User: What is the target, and where does the binder sit?

Model: The target is a YopX domain-containing protein from an unclassified tailed phage (Caudoviricetes). The site lies mostly on strands, with some helix and loop residues, and mixes acidic side chains with aromatic and aliphatic ones.

User: Here is the target sequence: MIFKDINNQEIKDGDIVKITDCKWNDYDVYEIKYRNDDFWVMAHGEIVDLLLNFSNKNRYDIEVLND

The starting binder is a 118-residue nanobody: QVQLVESGGGLVQAGGSLRLSCVVSGSFDRFRIAGWYRQAPGKQRELVAAISSQGSTFYVDSVKGRFTISKDNAKKTVYLQMNSLKPEDTADYFCNLVYVGGGLRSVWGQGTQVTVSS

Predicted complex (target, then binder):
């Protein structure tokens, strides 16, 4: 499954992403890891969730952060 | 302002079962993931199982098929059903909630001891 950010950029293994929760109007920054055919959202080496569970575009804005 | 209280630990013979409970006081509707971790004497704390607020589950290989994580949103409680317990499962078990948005924050309980005798 291919996920794209708010700028229509494909989200890939190793990407750093900003995910804004529009319900609460706040955000955090995560690392994306592709494992076992799924994309995982990671923080400080710990699992936070599947990327799929941030896919509701009415709630979450995902932005790939470039260097 | 969020507090976690674990219960359900104890002494059980190998092959037995225990159900751990983690009751959350405070907000339960903004956590991202809840987890059970364990720490045996002289070892690092390790993740055992996790459940996202949306219900996705994750297990480490050593407990797959034996342990089940679940939650009850109405009771603000996270559970760990532990079946087919082995002496190697002996540890202090800790509940954890991770909150996101405006900075990552982890909240931990005080732990509940599980001792599995042969």
């Amino acid at each position: 499954m291919i996920f794209k950010d708010i700028n229509n950029q494909e989200i890939k293994d190793g990407d750093i992403v900003k995910i804004t929760d529009c319900k609460w109007n706040d955000y955090d920054v995560y690392e994306i890891k592709y494992r076992n055919d799924d994309f995982w959202v990671m923080a400080h080496g710990e699992i936070v969730d599947l990327l799929l569970n941030f896919s509701n575009k009415n709630r979450y804005d995902i932005e790939v952060l470039n260097d | 302002q969020v507090q976690l209280v674990e219960s359900g630990g104890g002494l059980v013979q190998a092959g037995g079962s225990l159900r751990l409970s983690c009751v959350v006081s405070g907000s339960f509707d903004r956590f991202r993931i809840a987890g059970w971790y364990r720490q045996a004497p002289g070892k690092q704390r390790e993740l055992v199982a996790a459940i996202s607020s949306q219900g996705s589950t994750f297990y480490v290989d050593s407990v797959k098929g034996r342990f089940t994580i679940s939650k009850d949103n109405a009771k603000k409680t996270v559970y760990l059903q532990m079946n087919s317990l082995k002496p190697e499962d002996t540890a202090d078990y800790f509940c954890n909630l991770v909150y996101v948005g405006g900075g990552l924050r982890s909240v931990w309980g005080q732990g509940t001891q599980v001792t599995v005798s042969s």

What holds them together?

Model: All structures and binding changes here are computed, not measured. Numbering runs sequentially along each chain rather than by an antibody scheme.

In the binder's CDR1, Arg30 rests against target Trp24 and forms a salt bridge with Asp26. Binder Arg32 pairs with target Asp49, lies against Val48 and Phe54, and hydrogen-bonds to Tyr60 and the Asn53 backbone. Binder Ile33 touches target Ile47 and Val48, while Phe58 in CDR2 meets target Trp40 and Ile47. CDR3 makes backbone hydrogen bonds to target Asp28.

User: That design is our first incumbent. If it acquires R30Q/I33E/G103S, which way does binding move?

Model: Downward, most likely. The variant cannot be placed reliably, so its contacts are unknown. Plausibly, glutamine forfeits the salt bridge to target Asp26, while glutamate puts a charge against hydrophobic Ile47 and Val48.

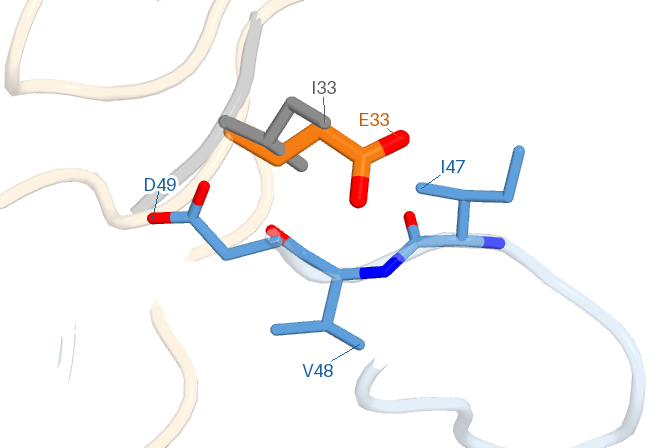
I33E overlaid on the incumbent's pose, with the old side chain gray, the new one orange, and target Ile47, Val48 and Asp49 blue. Dashes in these pictures mark polar contacts in a single prediction; the text follows the consensus of the predictions, so the two can differ.

User: Is R32Y/G103A/L104V better, worse or the same?

Model: Worse, by prediction, with no dependable pose. Tyrosine cannot reproduce binder Arg32's salt bridge to target Asp49, but the two CDR3 mutations prevent assigning blame.

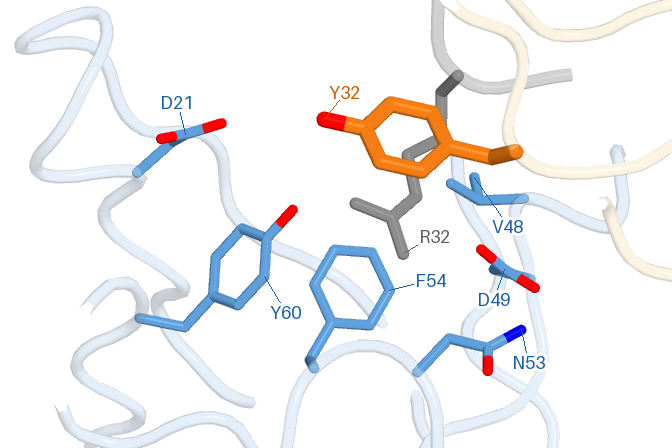
R32Y among target Val48, Asp49, Asn53, Phe54 and Tyr60.

User: Does binding get worse or better with I33Y/S52R/G101K?

Model: Worse, most likely, and the binder's placement is uncertain. All three side chains grow, which may crowd the incumbent's contacts with target Ile47, Val48 and Asp28.

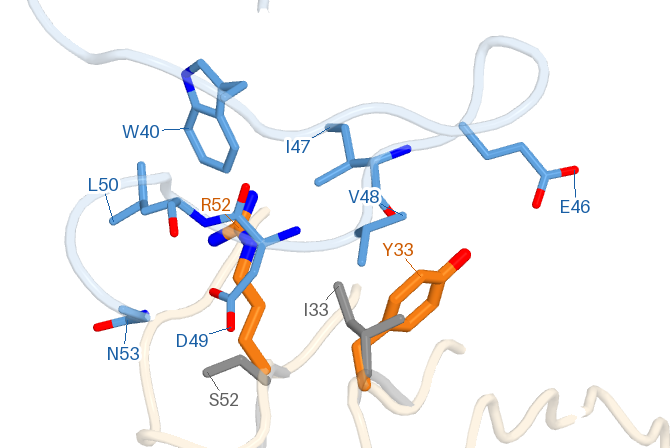
I33Y/S52R overlaid on the incumbent's pose, near target Ile47, Val48, Asp49 and Leu50.

User: S52R alone: keep or toss?

Model: Toss; predicted binding worsens. Binder Ser52 only grazes target Asp49 and Asn53, and with arginine no clear pose emerges. A nearby acid apparently does not guarantee room for a long, positive side chain.

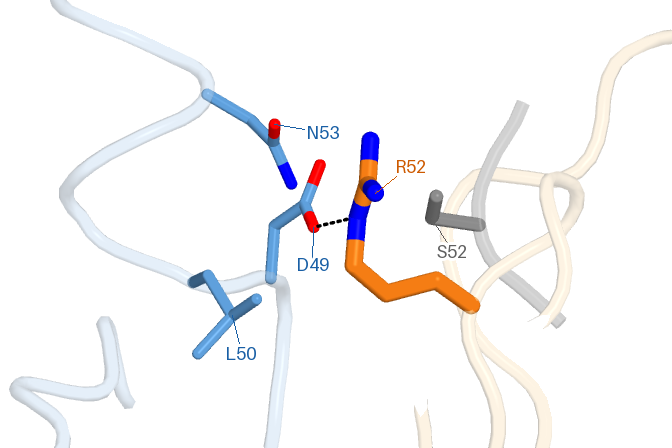
S52R beside target Asp49, Leu50 and Asn53.

User: Does R30Y/R32M/F58S push affinity up or down?

Model: Down, in the prediction, leaving no trustworthy pose. The binder gives up both CDR1 salt bridges and the ring that covers target Trp40 and Ile47. Any of these losses could matter.

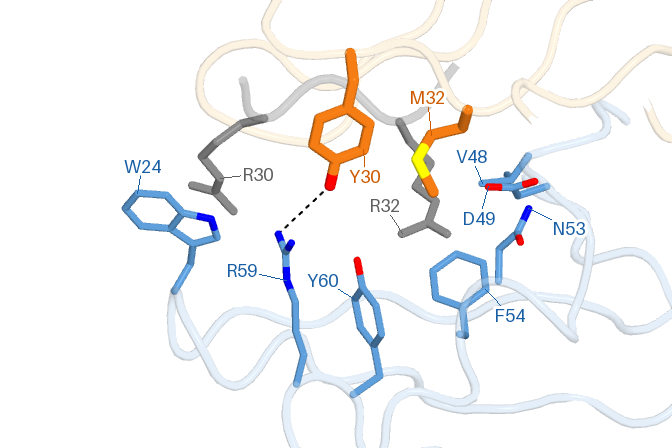
R30Y/R32M with target Trp24, Asp49, Phe54 and Tyr60.

User: Suppose the incumbent acquires L104V. Where does binding go?

Model: Sharply upward, most likely, making this the new incumbent. Binder Leu104 touches target Ala43 and bonds to Asp28 through its backbone. Valine nestles against Asp28, Tyr30 and Ala43, and binder Gly102 gains a backbone hydrogen bond to target Asp28. The shorter, branched side chain seems to seat the loop better.

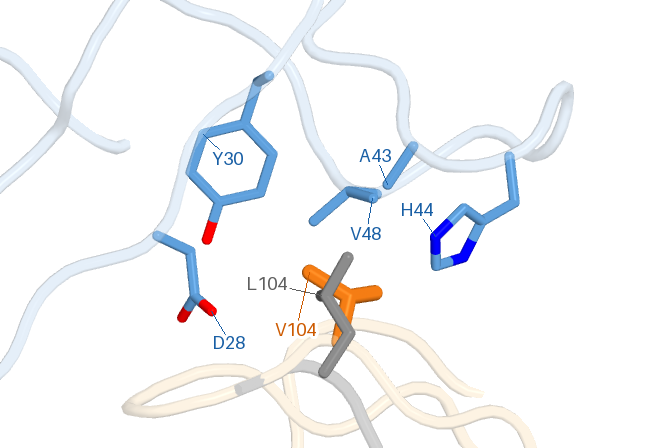
L104V with target Asp28, Tyr30 and Ala43.

User: Is S56L better than that incumbent, worse or the same?

Model: Worse, as modelled. Binder Ser56 brushes target Asn53, whereas leucine reaches target Leu50. That added hydrophobic contact does not explain the decline.

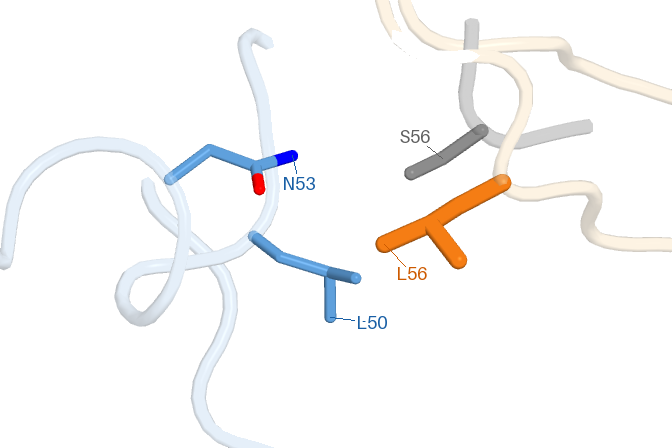
S56L beside target Leu50 and Asn53.

User: Does V100T make binding worse or better?

Model: Worse, most likely. Both side chains lie against target Tyr30, but binder Gly102 loses its hydrogen bond to target Asp28. Threonine swaps a methyl for a hydroxyl, which may suit the ring less well and unsettle the loop.

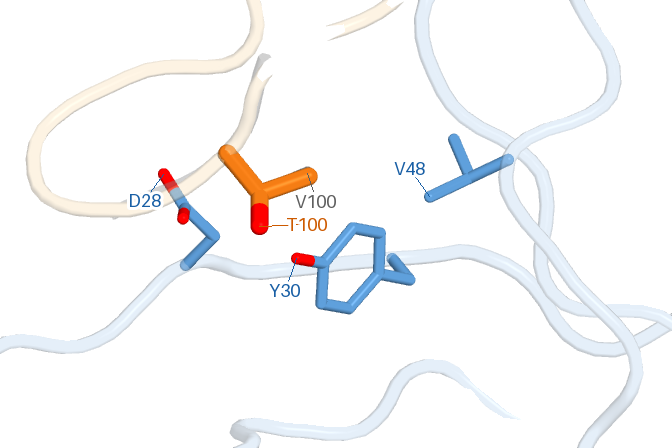
V100T with target Asp28, Tyr30 and Val48.

User: R30F/I33Y: keep or toss?

Model: Toss; predicted binding worsens greatly, with no reliable placement. Binder Arg30 has no stable contact in this incumbent, so suspicion falls on fitting tyrosine against target Ile47 and Val48, though this round cannot separate the two.

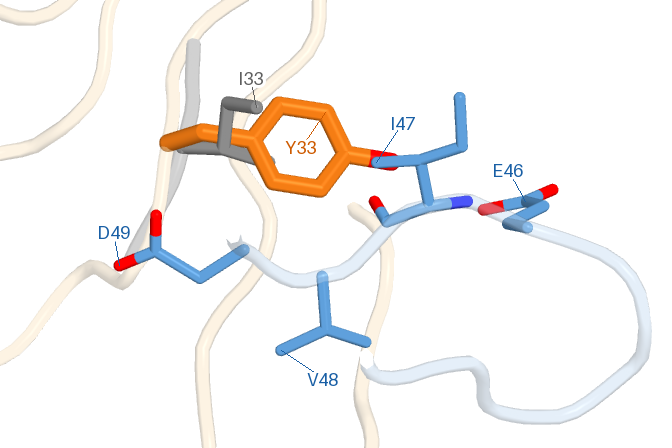
I33Y overlaid on the incumbent's pose, near target Ile47 and Val48.

User: Would I33V/S52L send affinity up or down?

Model: Up, by prediction, and both mutations carry forward. Binder Val33 keeps target Val48 but lets go of Ile47, while binder Leu52 finds a hydrophobic partner in target Leu50. Elsewhere, binder Arg30 gains a salt bridge to target Asp21, and binder Ser106 loses a hydrogen bond to target Glu46. The leucine pairing may drive the gain, but neither mutation is tested alone.

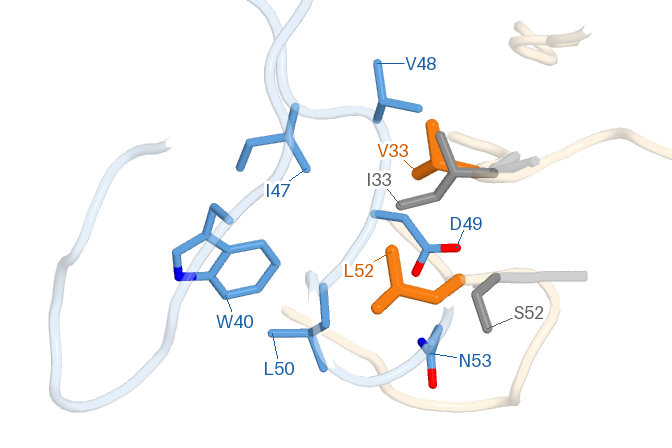
I33V/S52L with target Ile47, Val48 and Leu50.

User: If the incumbent takes on R32L/L52K, which way does binding move?

Model: Steeply downward, most likely, without a credible pose. Leucine cannot supply binder Arg32's salt bridge or side-chain hydrogen bonds, and lysine brings a charge to the contact with target Leu50. Both may hurt.

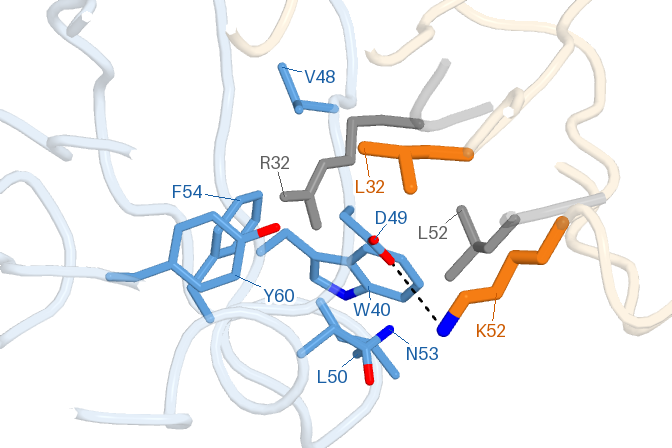
R32L/L52K with target Asp49, Leu50, Asn53 and Tyr60.

User: Is R30S/R32Y/G102D better, worse or the same?

Model: Far worse, as computed, and its pose is unresolved. It removes the arginines paired with target Asp21, Asp26 and Asp49, and adds an acid where binder Gly102 bonds to target Tyr27 and Asp28. Poorer charge matching is a reasonable inference.

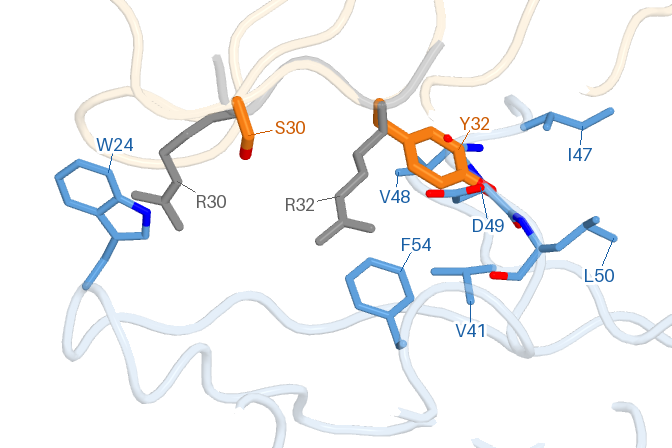
R30S/R32Y overlaid on the incumbent's pose, with target Trp24, Asp49 and Phe54.

User: Does binding get worse or better with V104L?

Model: Much worse, most likely. Leucine retains target Ala43 but loses valine's packing against Asp28 and Tyr30. Binder Val100 also leaves target Tyr30, and binder Gly102 loses its bond to target Asp28. This reversal supports the idea that valine positions the surrounding loop.

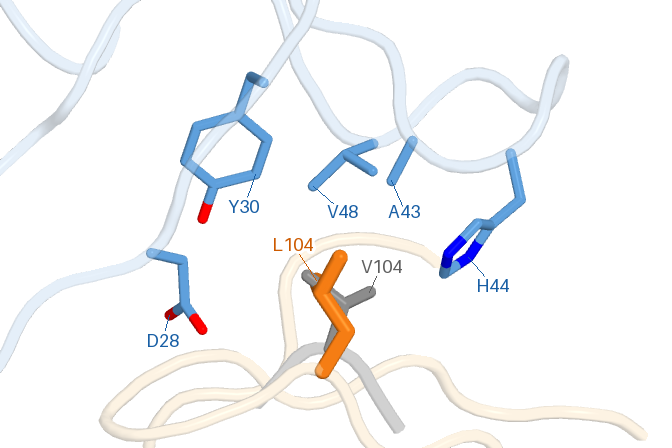
V104L with target Asp28, Tyr30 and Ala43.

User: R30L/G103I/V104L: keep or toss?

Model: Toss; expected binding falls heavily, and no pose is convincing. V104L is already costly alone, so this round says little about losing binder Arg30's salt bridges or enlarging Gly103.

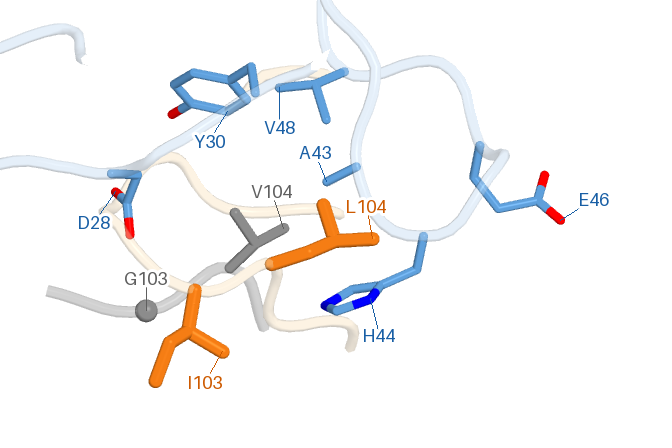
G103I/V104L overlaid on the incumbent's pose, near target Asp28, Tyr30 and Ala43.

User: Does R32K/G102H/G103V push affinity up or down?

Model: Far down, in the prediction. Binder Lys32 keeps the salt bridge to target Asp49 but none of arginine's other partners. Binder His102 meets target Trp24, Val103 has no lasting contact, and the glycines' backbone bonds disappear. The binder shifts, bringing its Tyr37 to target Glu46 and Ile47 while its Arg30 disengages. Preserving charge apparently cannot rescue this combination.

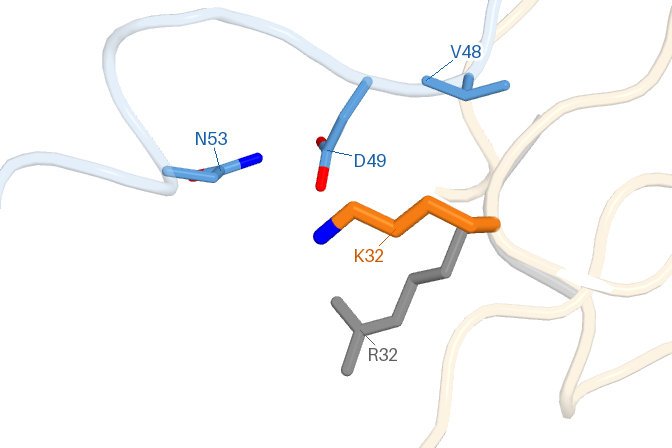
R32K with target Val48, Asp49 and Asn53, the incumbent overlaid on the variant's pose.

User: With G102L/G103K added to the incumbent, where would binding go?

Model: A long way downward, most likely. Binder Leu102 lies against target Ile19, Thr20, Asp21 and Tyr27, and binder Lys103 contacts target Tyr27 and Asp28. Yet the binder moves, and its Arg30 loses target Asp21, Trp24 and Asp26. Replacing the glycines seems to buy local contacts at the expense of the overall fit.

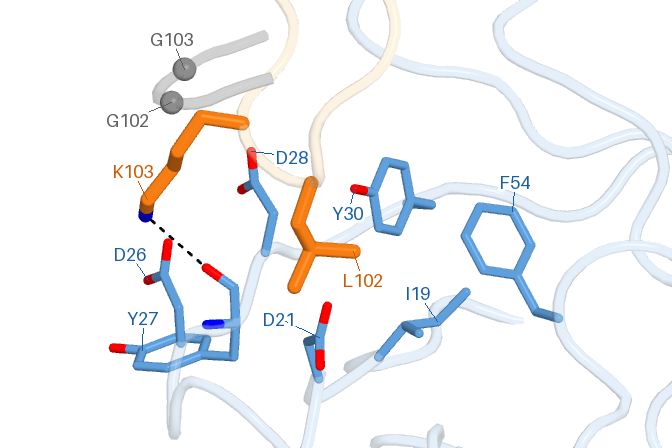
G102L/G103K with target Ile19, Asp21, Tyr27 and Asp28, the incumbent overlaid on the variant's pose.

User: Is R30I/G101A/G102P better, worse or the same?

Model: Far worse, by prediction, with no settled placement. Isoleucine cannot form binder Arg30's salt bridges. Proline restricts the backbone and lacks an amide hydrogen, which could disrupt the loop's bonds to target Tyr27 and Asp28.

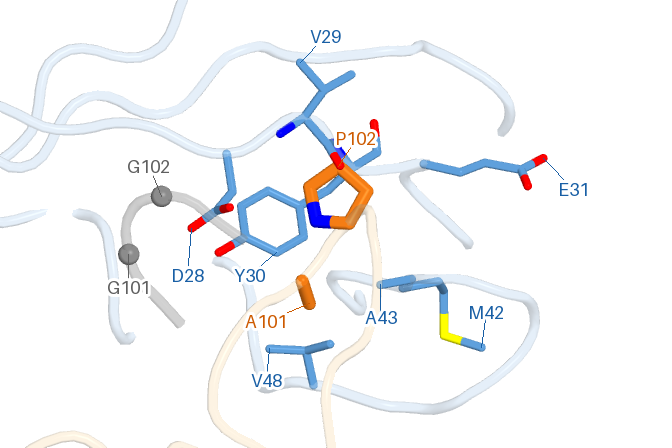
G101A/G102P overlaid on the incumbent's pose, near target Asp28 and Tyr30.

User: Does F58M/V98K/G101S make binding worse or better?

Model: Better, most likely, so it becomes the incumbent. Binder Val98 has no consistent partner, whereas Lys98 forms a salt bridge with target Glu46. Binder Met58 preserves the contact with target Trp40. Binder Ser101 gives up glycine's bond to target Asp28 and only skims Asp26.

The loop's contacts rearrange: binder Gly102 switches from target Tyr27 and Asp28 to Asp26, binder Val104 gains a backbone bond to target Asp28, and binder Val100 leaves target Tyr30. The new charge pair is an attractive explanation, but its contribution is not isolated.

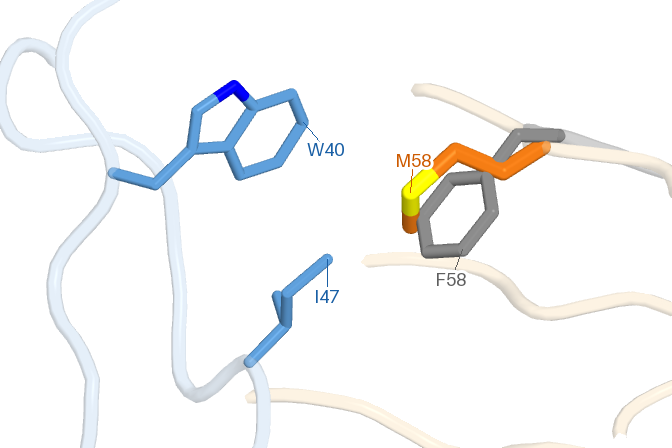
F58M beside target Trp40 and Ile47.

User: R30S/V33T/G102E: keep or toss?

Model: Toss; modelled binding worsens greatly. Binder Ser30 loses arginine's salt bridges, and Glu102 sits against target Trp24 instead of bonding to Asp26. Binder Thr33 touches target Ile47 and bonds to the Val48 backbone. The pose changes, adding contacts to target Glu46 but pulling binder Arg32 from target Val48, Asn53 and Phe54. Making the binder more negative near this acidic patch may contribute.

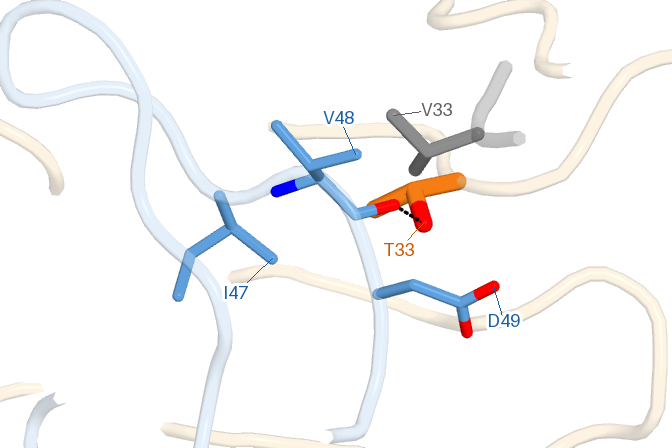
V33T with target Ile47, Val48 and Asp49.

User: Which design comes out best overall?

Model: The one carrying I33V/S52L/F58M/V98K/G101S/L104V. It is predicted to bind far better than the start, with a confidently modelled interface.

Its sequence is: QVQLVESGGGLVQAGGSLRLSCVVSGSFDRFRVAGWYRQAPGKQRELVAAILSQGSTMYVDSVKGRFTISKDNAKKTVYLQMNSLKPEDTADYFCNLKYVSGGVRSVWGQGTQVTVSS

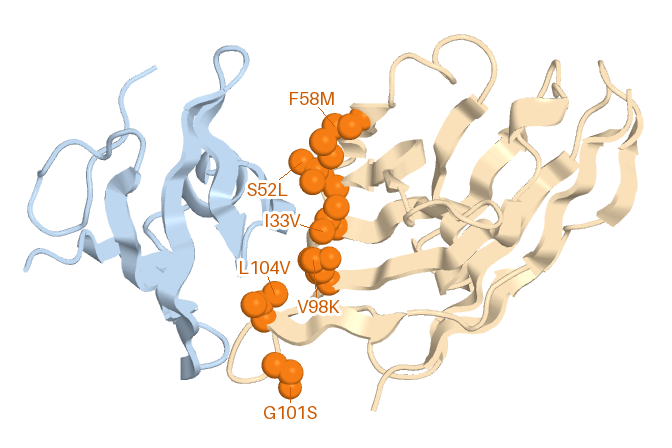
The final complex, with the target pale blue, the binder pale orange and side chains that differ from the start as orange spheres.

User: What does this target want from a binder?

Model: The predictions favor well-placed positive charges: binder Arg30 facing target Asp21 and Asp26, binder Arg32 at target Asp49 with its surrounding packing and hydrogen bonds, and binder Lys98 facing target Glu46.

They also favor hydrophobic side chains of the right size. The clearest case is valine over leucine at binder position 104, beside target Tyr30 and Asp28. Binder Val33, Leu52 and Met58 meet target Val48, Leu50 and Trp40 respectively, though their support comes from combined mutations. In CDR3, glycines at 102 and 103 appear to let the backbone approach the target's aspartates.

The predictions argue against replacing those glycines or binder Arg30 and Arg32, and against tyrosine or polar residues at binder position 33, although each such mutation is tried only alongside others. S52R, S56L and V100T each lower predicted binding alone, so a nearby opposite charge, an extra contact or a similar shape is not enough to recommend a mutation.